# Antibody Fv designs against a MIP18 family-like protein

The target is a MIP18 family-like domain-containing protein from Bacteria candidate phyla.

Target sequence: MNELQHKIEQALQTVYDPDFPVVDIYTLGLIYDITIEEQKIKVTMSFTTPACPMADYLIASVEGAVRLVAPEYEIAVEVTFDPMWNPRMIRDQDLQRMFE

Starting Fv, numbered sequentially along each chain: VH: QVQLVQSGAEVKKPGSSVKVSCKASGGTFTNPVFSWVRQAPGQGLEYLGWIYALYGAKKYNEKFKGRVTITADKSTSTAYMELSSLRSEDTAVYYCARWAQSDEDGDGALAYWGQGTMVTVSS VL: DVVMTQSPLSLPVTLGQPASISCRSSQSDDPPPAKLQLYWFQQRPGQSPRRLIYKASNRSSGVPDRFSGSGSGTDFTLKISRVEAEDVGVYYCMQIYKYSFTFGQGTKLEIK

Predicted complex (target, then binder):
Amino acid sequence: MNELQHKIEQALQTVYDPDFPVVDIYTLGLIYDITIEEQKIKVTMSFTTPACPMADYLIASVEGAVRLVAPEYEIAVEVTFDPMWNPRMIRDQDLQRMFE
Amino acid sequence: QVQLVQSGAEVKKPGSSVKVSCKASGGTFTNPVFSWVRQAPGQGLEYLGWIYALYGAKKYNEKFKGRVTITADKSTSTAYMELSSLRSEDTAVYYCARWAQSDEDGDGALAYWGQGTMVTVSS
Amino acid sequence: DVVMTQSPLSLPVTLGQPASISCRSSQSDDPPPAKLQLYWFQQRPGQSPRRLIYKASNRSSGVPDRFSGSGSGTDFTLKISRVEAEDVGVYYCMQIYKYSFTFGQGTKLEIK
């Protein structure tokens, strides 16, 4: 298992969704992909709503959290809505059940 | 500026139900996550539950499970709390609170509070 | 079940002096998870609660810098560096844990 990817996932669990701050964005399923290359890390993410007014704040928080555990890497955060986020992406089944 | 306006005071008999409304207005954004908190006379704050109005997701304090129902209308930014099978111990001020949005700064829960609704349960 | 214990429950303070309020979570066998969030609220006489501190140490908008929050794990503190007459009221801590909210029992701050 890639130790750095695990550290990044742990770091992202400290970043909370400003629209739903009872849960971190990793558990909420907003992190779609983490790609680690030689000197670059790309995080692909989404939001619970396309019109998120806190988008820039959240992107900066993700970038900052990753930088803390991978300061030697160039970090890129990409936003996508393909697919659109939906409650089935939530990683905690107790939380996912609250959306049913 | 965000404002939460709650429905007026109510006097109820034991065994009946009460439904309190909370309308949010103002601010730059409307991501209506609402919470309900009550305070009996001379007592502390007691959490009832929250609703994420956009998706209908909700969580209740287990103490009130079966008696409390929280609903929301996301189109009007209005939350509702209904408490059934009322007892004299349910006499309290009921507060709604809305979670933060990016209206100026900060995030987190319970950023804005309504004026409170006094519910008196007496025979 | 989470229990939030505040200390002291009654806090008489001389104007201009510092004040400190403790809040402890009952998570006896579980180390503080990354999802643990701690808040402080002020309720002045006859008013609705007002959020002072979110996520342990961040002041809400309009809260004077004489208020500060600190702590981690199960132990948290609200400090007022110099108490003013307008600070009279009841202070509550609150924790978010497993998607639910629990308040402490409150600390009544009075000017002696």

All structures and binding outcomes here are computed predictions, and none has been measured in the laboratory.

## Heavy CDR2 and the light chain loops

The starting design is the first template. The first mutant changes heavy valine 33 to isoleucine, alanine 57 to leucine and lysine 59 to methionine. Val33 grazes target Asp19 and Phe20, Ala57 rests on target Phe99, and Lys59 lies against target Met98. The mutant is expected to be a much weaker binder. Leu57 adds target Phe20 and Met59 keeps Met98, but Ile33 makes no lasting contact. Heavy Tyr52 leaves target Phe99, and heavy Tyr55 loses its hydrogen bond to the target Thr48 backbone, so the substitutions may together displace their neighbours.

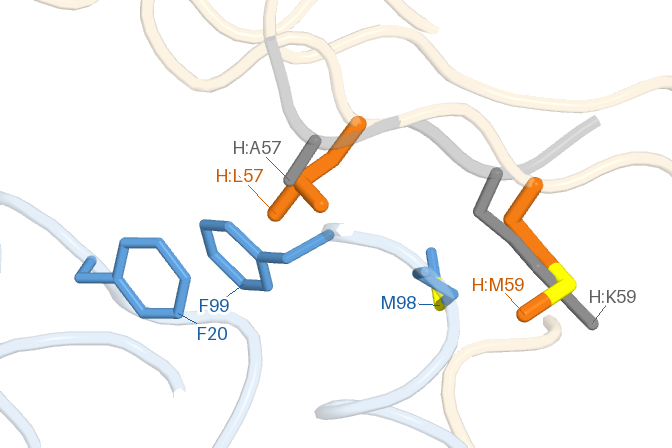
Heavy alanine 57 to leucine and lysine 59 to methionine, old side chains gray and new orange, with target Phe20, Met98 and Phe99 in blue. Each close-up shows one of several predicted models, with close polar atoms joined by dashes; some don't hold up in repeat predictions, and the text doesn't count them.

The next mutant takes heavy tyrosine 52 to alanine, heavy tyrosine 55 to proline and light lysine 35 to threonine. Tyr52 touches target Phe20 and Phe99, Tyr55 bonds to target Thr48 and meets Trp85 and Phe99, and the Lys35 backbone bonds to target Tyr16. Predicted binding is about the same. The pose shifts and both hydrogen bonds go, but Ala52 retains Phe20 while Pro55 fits against Phe20, Thr48, Trp85 and Phe99. This repacking may offset the losses.

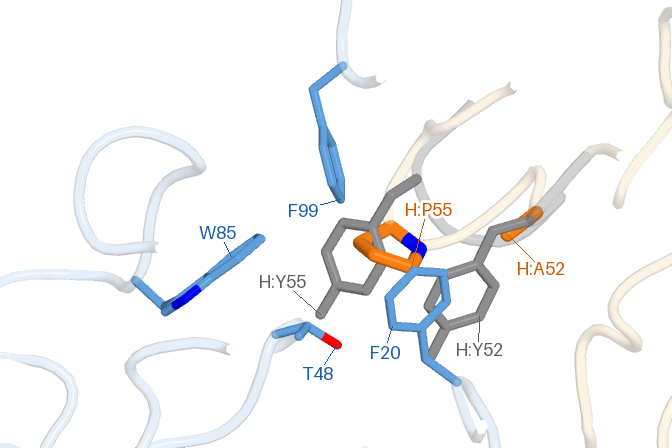
Heavy tyrosine 55 to proline and tyrosine 52 to alanine near target Phe20, Thr48, Trp85 and Phe99, with the old binder overlaid on the new pose.

Heavy lysine 59 to phenylalanine replaces a side chain lying on target Met98. Expected binding hardly changes. The ring meets the same methionine, suggesting that lysine's hydrocarbon stem already supplies enough nonpolar surface.

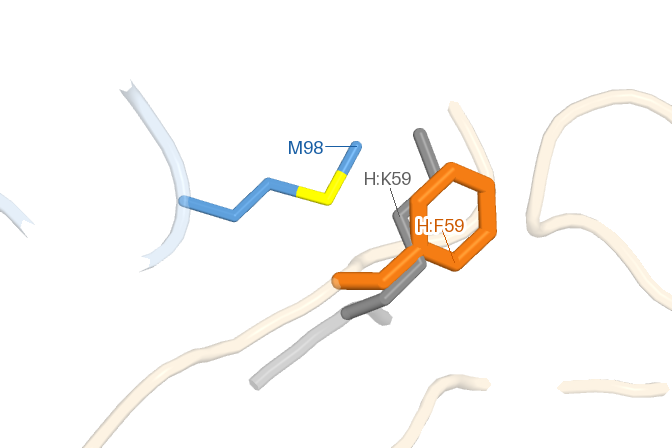
Heavy lysine 59 to phenylalanine beside target Met98.

Heavy tyrosine 52 to isoleucine exchanges the ring touching target Phe20 and Phe99 for a branched chain. A weaker binder is expected. In a shifted pose, Ile52 meets target Phe20 and Val22 but not Phe99, and heavy Trp50 and Trp99 both leave Phe20. This rearrangement apparently fails to replace the packing around the tyrosine.

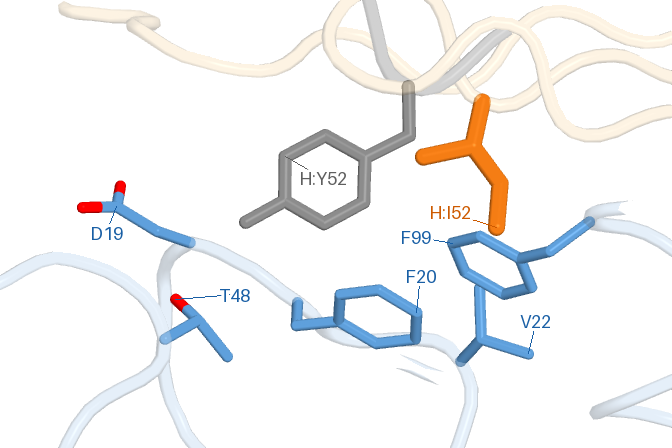
Heavy tyrosine 52 to isoleucine among target Phe20, Val22 and Phe99.

Light phenylalanine 101 to leucine alters a contact with target Val22. The prediction is essentially unchanged. Leu101 has no stable target partner, so the original contact probably contributes little.

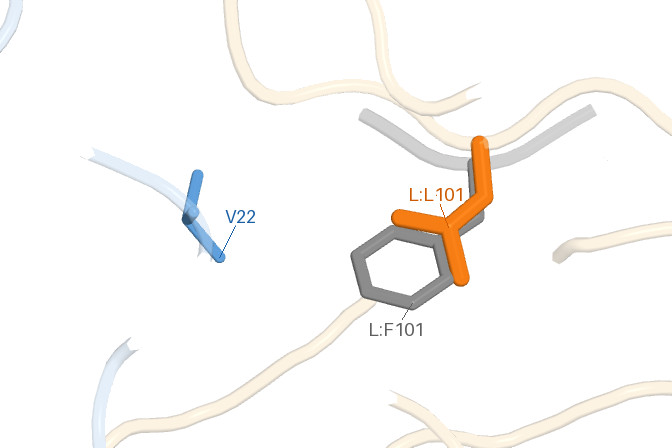
Light phenylalanine 101 to leucine beside target Val22.

Heavy alanine 57 to valine enlarges a residue resting on target Phe99. This mutant is expected to be a weaker binder. Val57 adds target Met98, but heavy Trp99 and Ser102 lose target Phe20 and Met54, respectively. The second mutant tolerates those same losses, so the contacts do not clearly explain the decline.

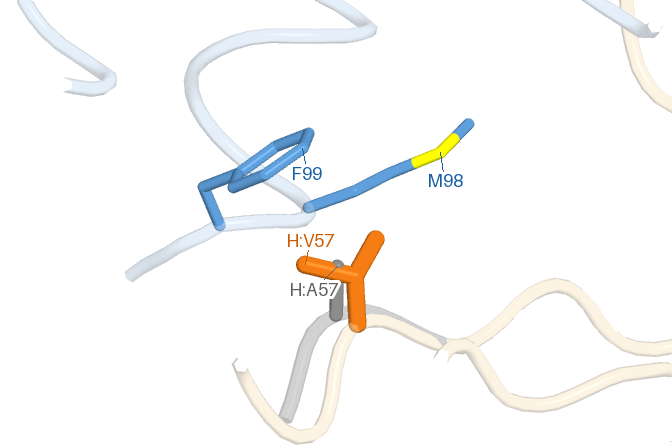
Heavy alanine 57 to valine beside target Met98 and Phe99.

Another mutant combines heavy phenylalanine 29 to isoleucine, tyrosine 52 to arginine and tyrosine 55 to phenylalanine. Phe29 has no regular target contact, while the tyrosines cover target Phe20, Thr48, Trp85 and Phe99. Binding is predicted to be far weaker. Arg52 forms a salt bridge with target Asp17 but leaves Phe99, and Phe55 keeps its packing without the Thr48 hydrogen bond. The salt bridge may not repay placing a charge among nonpolar rings, though no substitution is isolated.

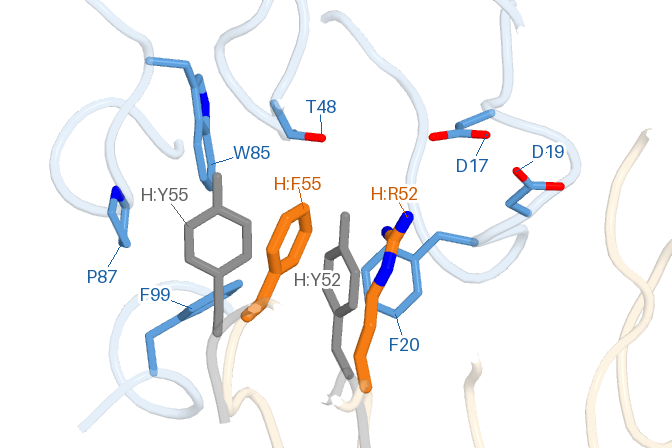
Heavy tyrosine 55 to phenylalanine and tyrosine 52 to arginine near target Asp17, Phe20, Thr48, Trp85 and Phe99.

Light tyrosine 99 to serine shortens a residue that touches target Val22, Val23, Leu95 and Met98 and hydrogen-bonds to Asp92. The result is expected to be a much weaker binder. The Fv can no longer be placed reliably, so its new contacts are unknown. Serine is probably too short to span the target loop and helix as tyrosine does.

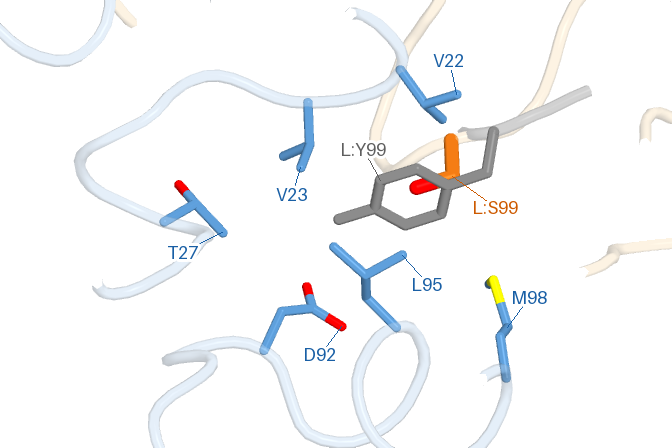
Light tyrosine 99 to serine with target Val22, Val23, Asp92, Leu95 and Met98.

## Heavy CDR3 and its neighbouring loops

Still on the starting template, heavy glycine 106 to proline changes a position with no persistent target contact. This mutant is expected to be a stronger binder and becomes the template. Pro106 lies against target Tyr57, while heavy Gln101 now touches target Pro18, bonds to Asp19 and takes over Met54 from heavy Ser102. Proline may both add nonpolar surface and hold the loop in a useful shape.

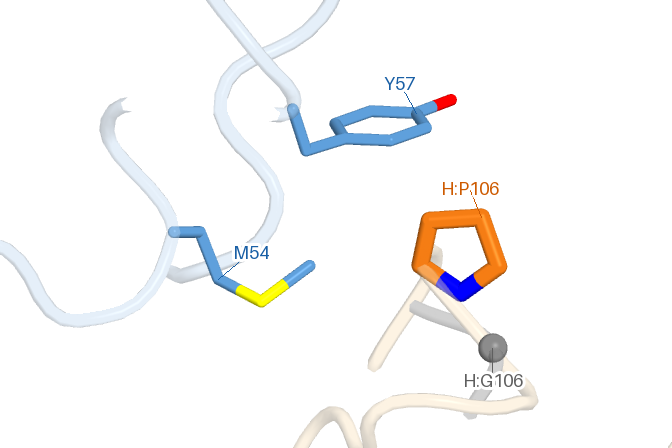
Heavy glycine 106 to proline near target Met54 and Tyr57.

Heavy tyrosine 55 to tryptophan, alanine 57 to valine and glutamine 101 to aspartate come together next. On the target, Tyr55 engages Thr48, Trp85 and Phe99, Ala57 now touches Met98 and Phe99, and Gln101 meets Pro18, Asp19 and Met54. A far weaker binder is predicted. Trp55 trades the Thr48 bond for packing against target Pro87, Val57 keeps alanine's partners, and Asp101 sits close to target Asp19. Repulsion in place of a hydrogen bond plausibly contributes in this setting.

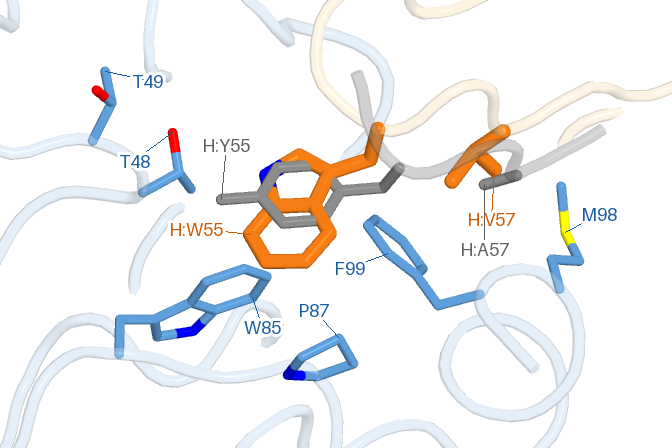
Heavy tyrosine 55 to tryptophan and alanine 57 to valine near target Thr48, Trp85, Pro87, Met98 and Phe99.

The following mutant changes heavy threonine 30 to leucine, heavy tyrosine 52 to valine and light lysine 35 to serine. Thr30 skims target Ala51 and Pro53, Tyr52 sits on target Phe20 and Phe99, and Lys35 brushes target Tyr16 and Asp24. It is expected to be a much weaker binder. Leu30 settles against Pro53, but Val52 keeps only Phe20, and light Ser35 and Gln37 lack contact with Tyr16. As with isoleucine, a branched residue may substitute poorly for Tyr52, although the other changes could share responsibility.

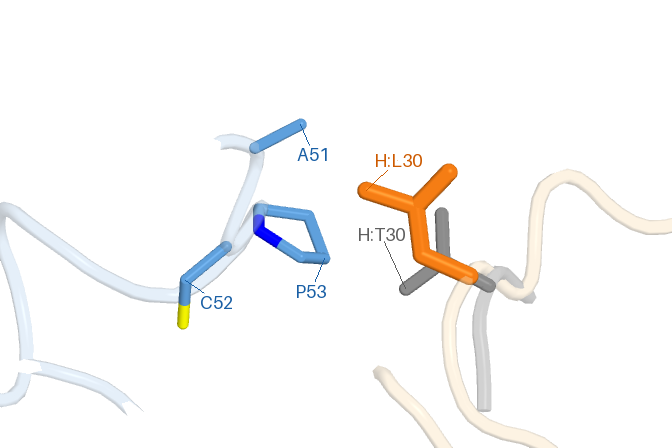
Heavy threonine 30 to leucine beside target Ala51, Cys52 and Pro53.

Heavy tyrosine 55 to tryptophan and alanine 57 to valine are now joined by heavy tryptophan 99 to glutamine. Tyr55 and Ala57 cover target Thr48, Trp85, Met98 and Phe99, and Trp99 lies across target Phe20, Pro21 and Val22. A stronger binder is expected, and all three substitutions enter the template. Trp55 again reaches target Pro87, and Val57 retains Met98 and Phe99. Gln99 keeps Pro21 and hydrogen-bonds to the backbone of target Pro18 and Asp19. Since the same CDR2 pair fares badly alongside heavy Trp99 and Asp101, having glutamine at both positions seems to suit this loop's exposed backbone, but Gln99 is untested alone.

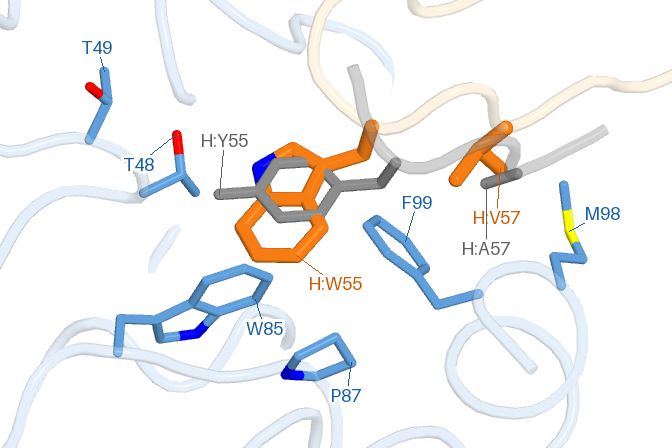
Heavy tyrosine 55 to tryptophan and alanine 57 to valine with target Thr49, Trp85, Pro87, Met98 and Phe99.

On this template, heavy glutamine 101 to aspartate alone replaces a residue that bonds to target Pro18 and Asp19 and touches Met54. Predicted binding stays about level. Asp101 only grazes Met54, with no close approach to Asp19 evident, while heavy Phe29 picks up Pro18 and Met54. Those contacts may compensate, and any penalty for aspartate seems to depend on its surroundings.

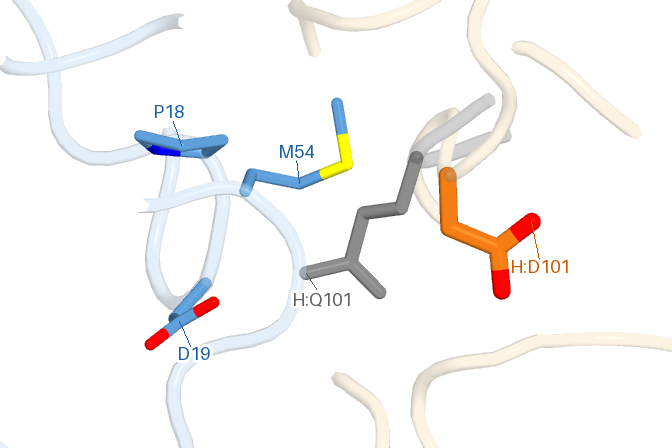
Heavy glutamine 101 to aspartate near target Pro18, Asp19 and Met54.

## Light CDR1 and heavy CDR3

Heavy glutamine 101 to aspartate is then combined with light proline 31 to glutamate and light proline 33 to leucine. Gln101 engages target Pro18, Asp19 and Met54, whereas neither proline has a steady target partner. The mutant is expected to bind about as well as the template. Asp101 behaves as it does alone, Glu31 stays free, and Leu33 reaches target Gln13, a contact that apparently adds little.

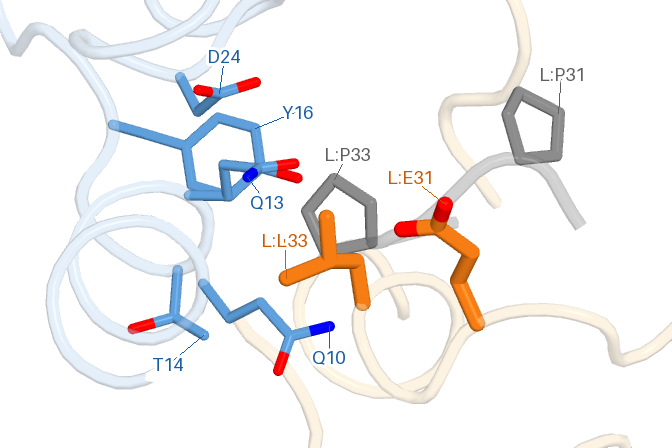
Light proline 33 to leucine and proline 31 to glutamate near target Gln13, Thr14 and Tyr16.

Heavy aspartate 107 to leucine and glycine 108 to arginine accompany light glutamine 37 to leucine. Asp107 hydrogen-bonds to target Tyr57, Gly108 skims target Pro21, and Gln37 touches target Tyr16 and bonds to the Pro21 backbone. Expected binding is far weaker. Leu107 meets target Pro18 and Tyr57, and Arg108 and Leu37 meet Tyr16, but both hydrogen bonds vanish, as does the one from heavy Gln101 to target Asp19. The added packing probably cannot replace this polar network.

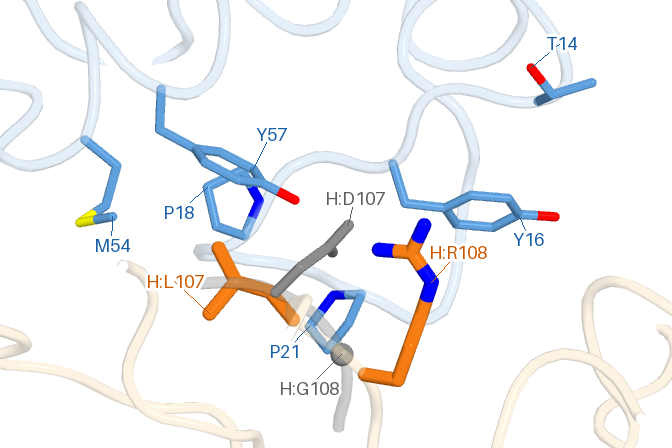
Heavy aspartate 107 to leucine and glycine 108 to arginine near target Tyr16, Pro18, Pro21 and Tyr57.

## The whole interface

The best design carries heavy tyrosine 55 to tryptophan, alanine 57 to valine, tryptophan 99 to glutamine and glycine 106 to proline. Its interface is modelled with confidence, and it is expected to be a much stronger binder than the starting Fv.

Its sequence: VH: QVQLVQSGAEVKKPGSSVKVSCKASGGTFTNPVFSWVRQAPGQGLEYLGWIYALWGVKKYNEKFKGRVTITADKSTSTAYMELSSLRSEDTAVYYCARQAQSDEDPDGALAYWGQGTMVTVSS VL: DVVMTQSPLSLPVTLGQPASISCRSSQSDDPPPAKLQLYWFQQRPGQSPRRLIYKASNRSSGVPDRFSGSGSGTDFTLKISRVEAEDVGVYYCMQIYKYSFTFGQGTKLEIK

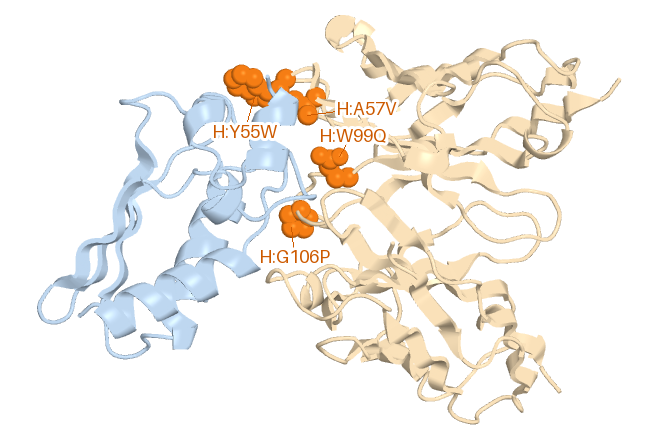
The final complex, with the target pale blue, the binder pale orange and side chains that differ from the start as orange spheres.

The predictions favor aromatic side chains over the target's nonpolar patch. Light Tyr99 has the clearest support, bridging target Val22, Val23 and Leu95 while bonding to Asp92. Heavy Trp50, Tyr52 and Trp55 together cover target Phe20, Trp85, Met98 and Phe99. Tyr52 is best retained: its replacement is tolerated only as alanine in a shifted pose with heavy Pro55 and light Thr35. Extra bulk at heavy 57 needs caution, since valine weakens predicted binding alone yet belongs to the best combination.

Along the target loop from Tyr16 to Pro21, the predictions favor neutral hydrogen-bonding side chains, notably heavy Gln99 and light Gln37. At target Tyr57 they favor heavy Pro106 beside the hydrogen-bonding Asp107. Heavy 59 and light 31, 33 and 101 show some latitude, as does heavy 101 once Gln99 is present.

The predictions argue against shrinking light Tyr99 or putting a branched residue at heavy 52. Less certainly, because the evidence comes from combined substitutions, they also disfavor arginine at heavy 52, an acid held close to target Asp19, and leucines in place of the polar contacts at heavy 107 and light 37.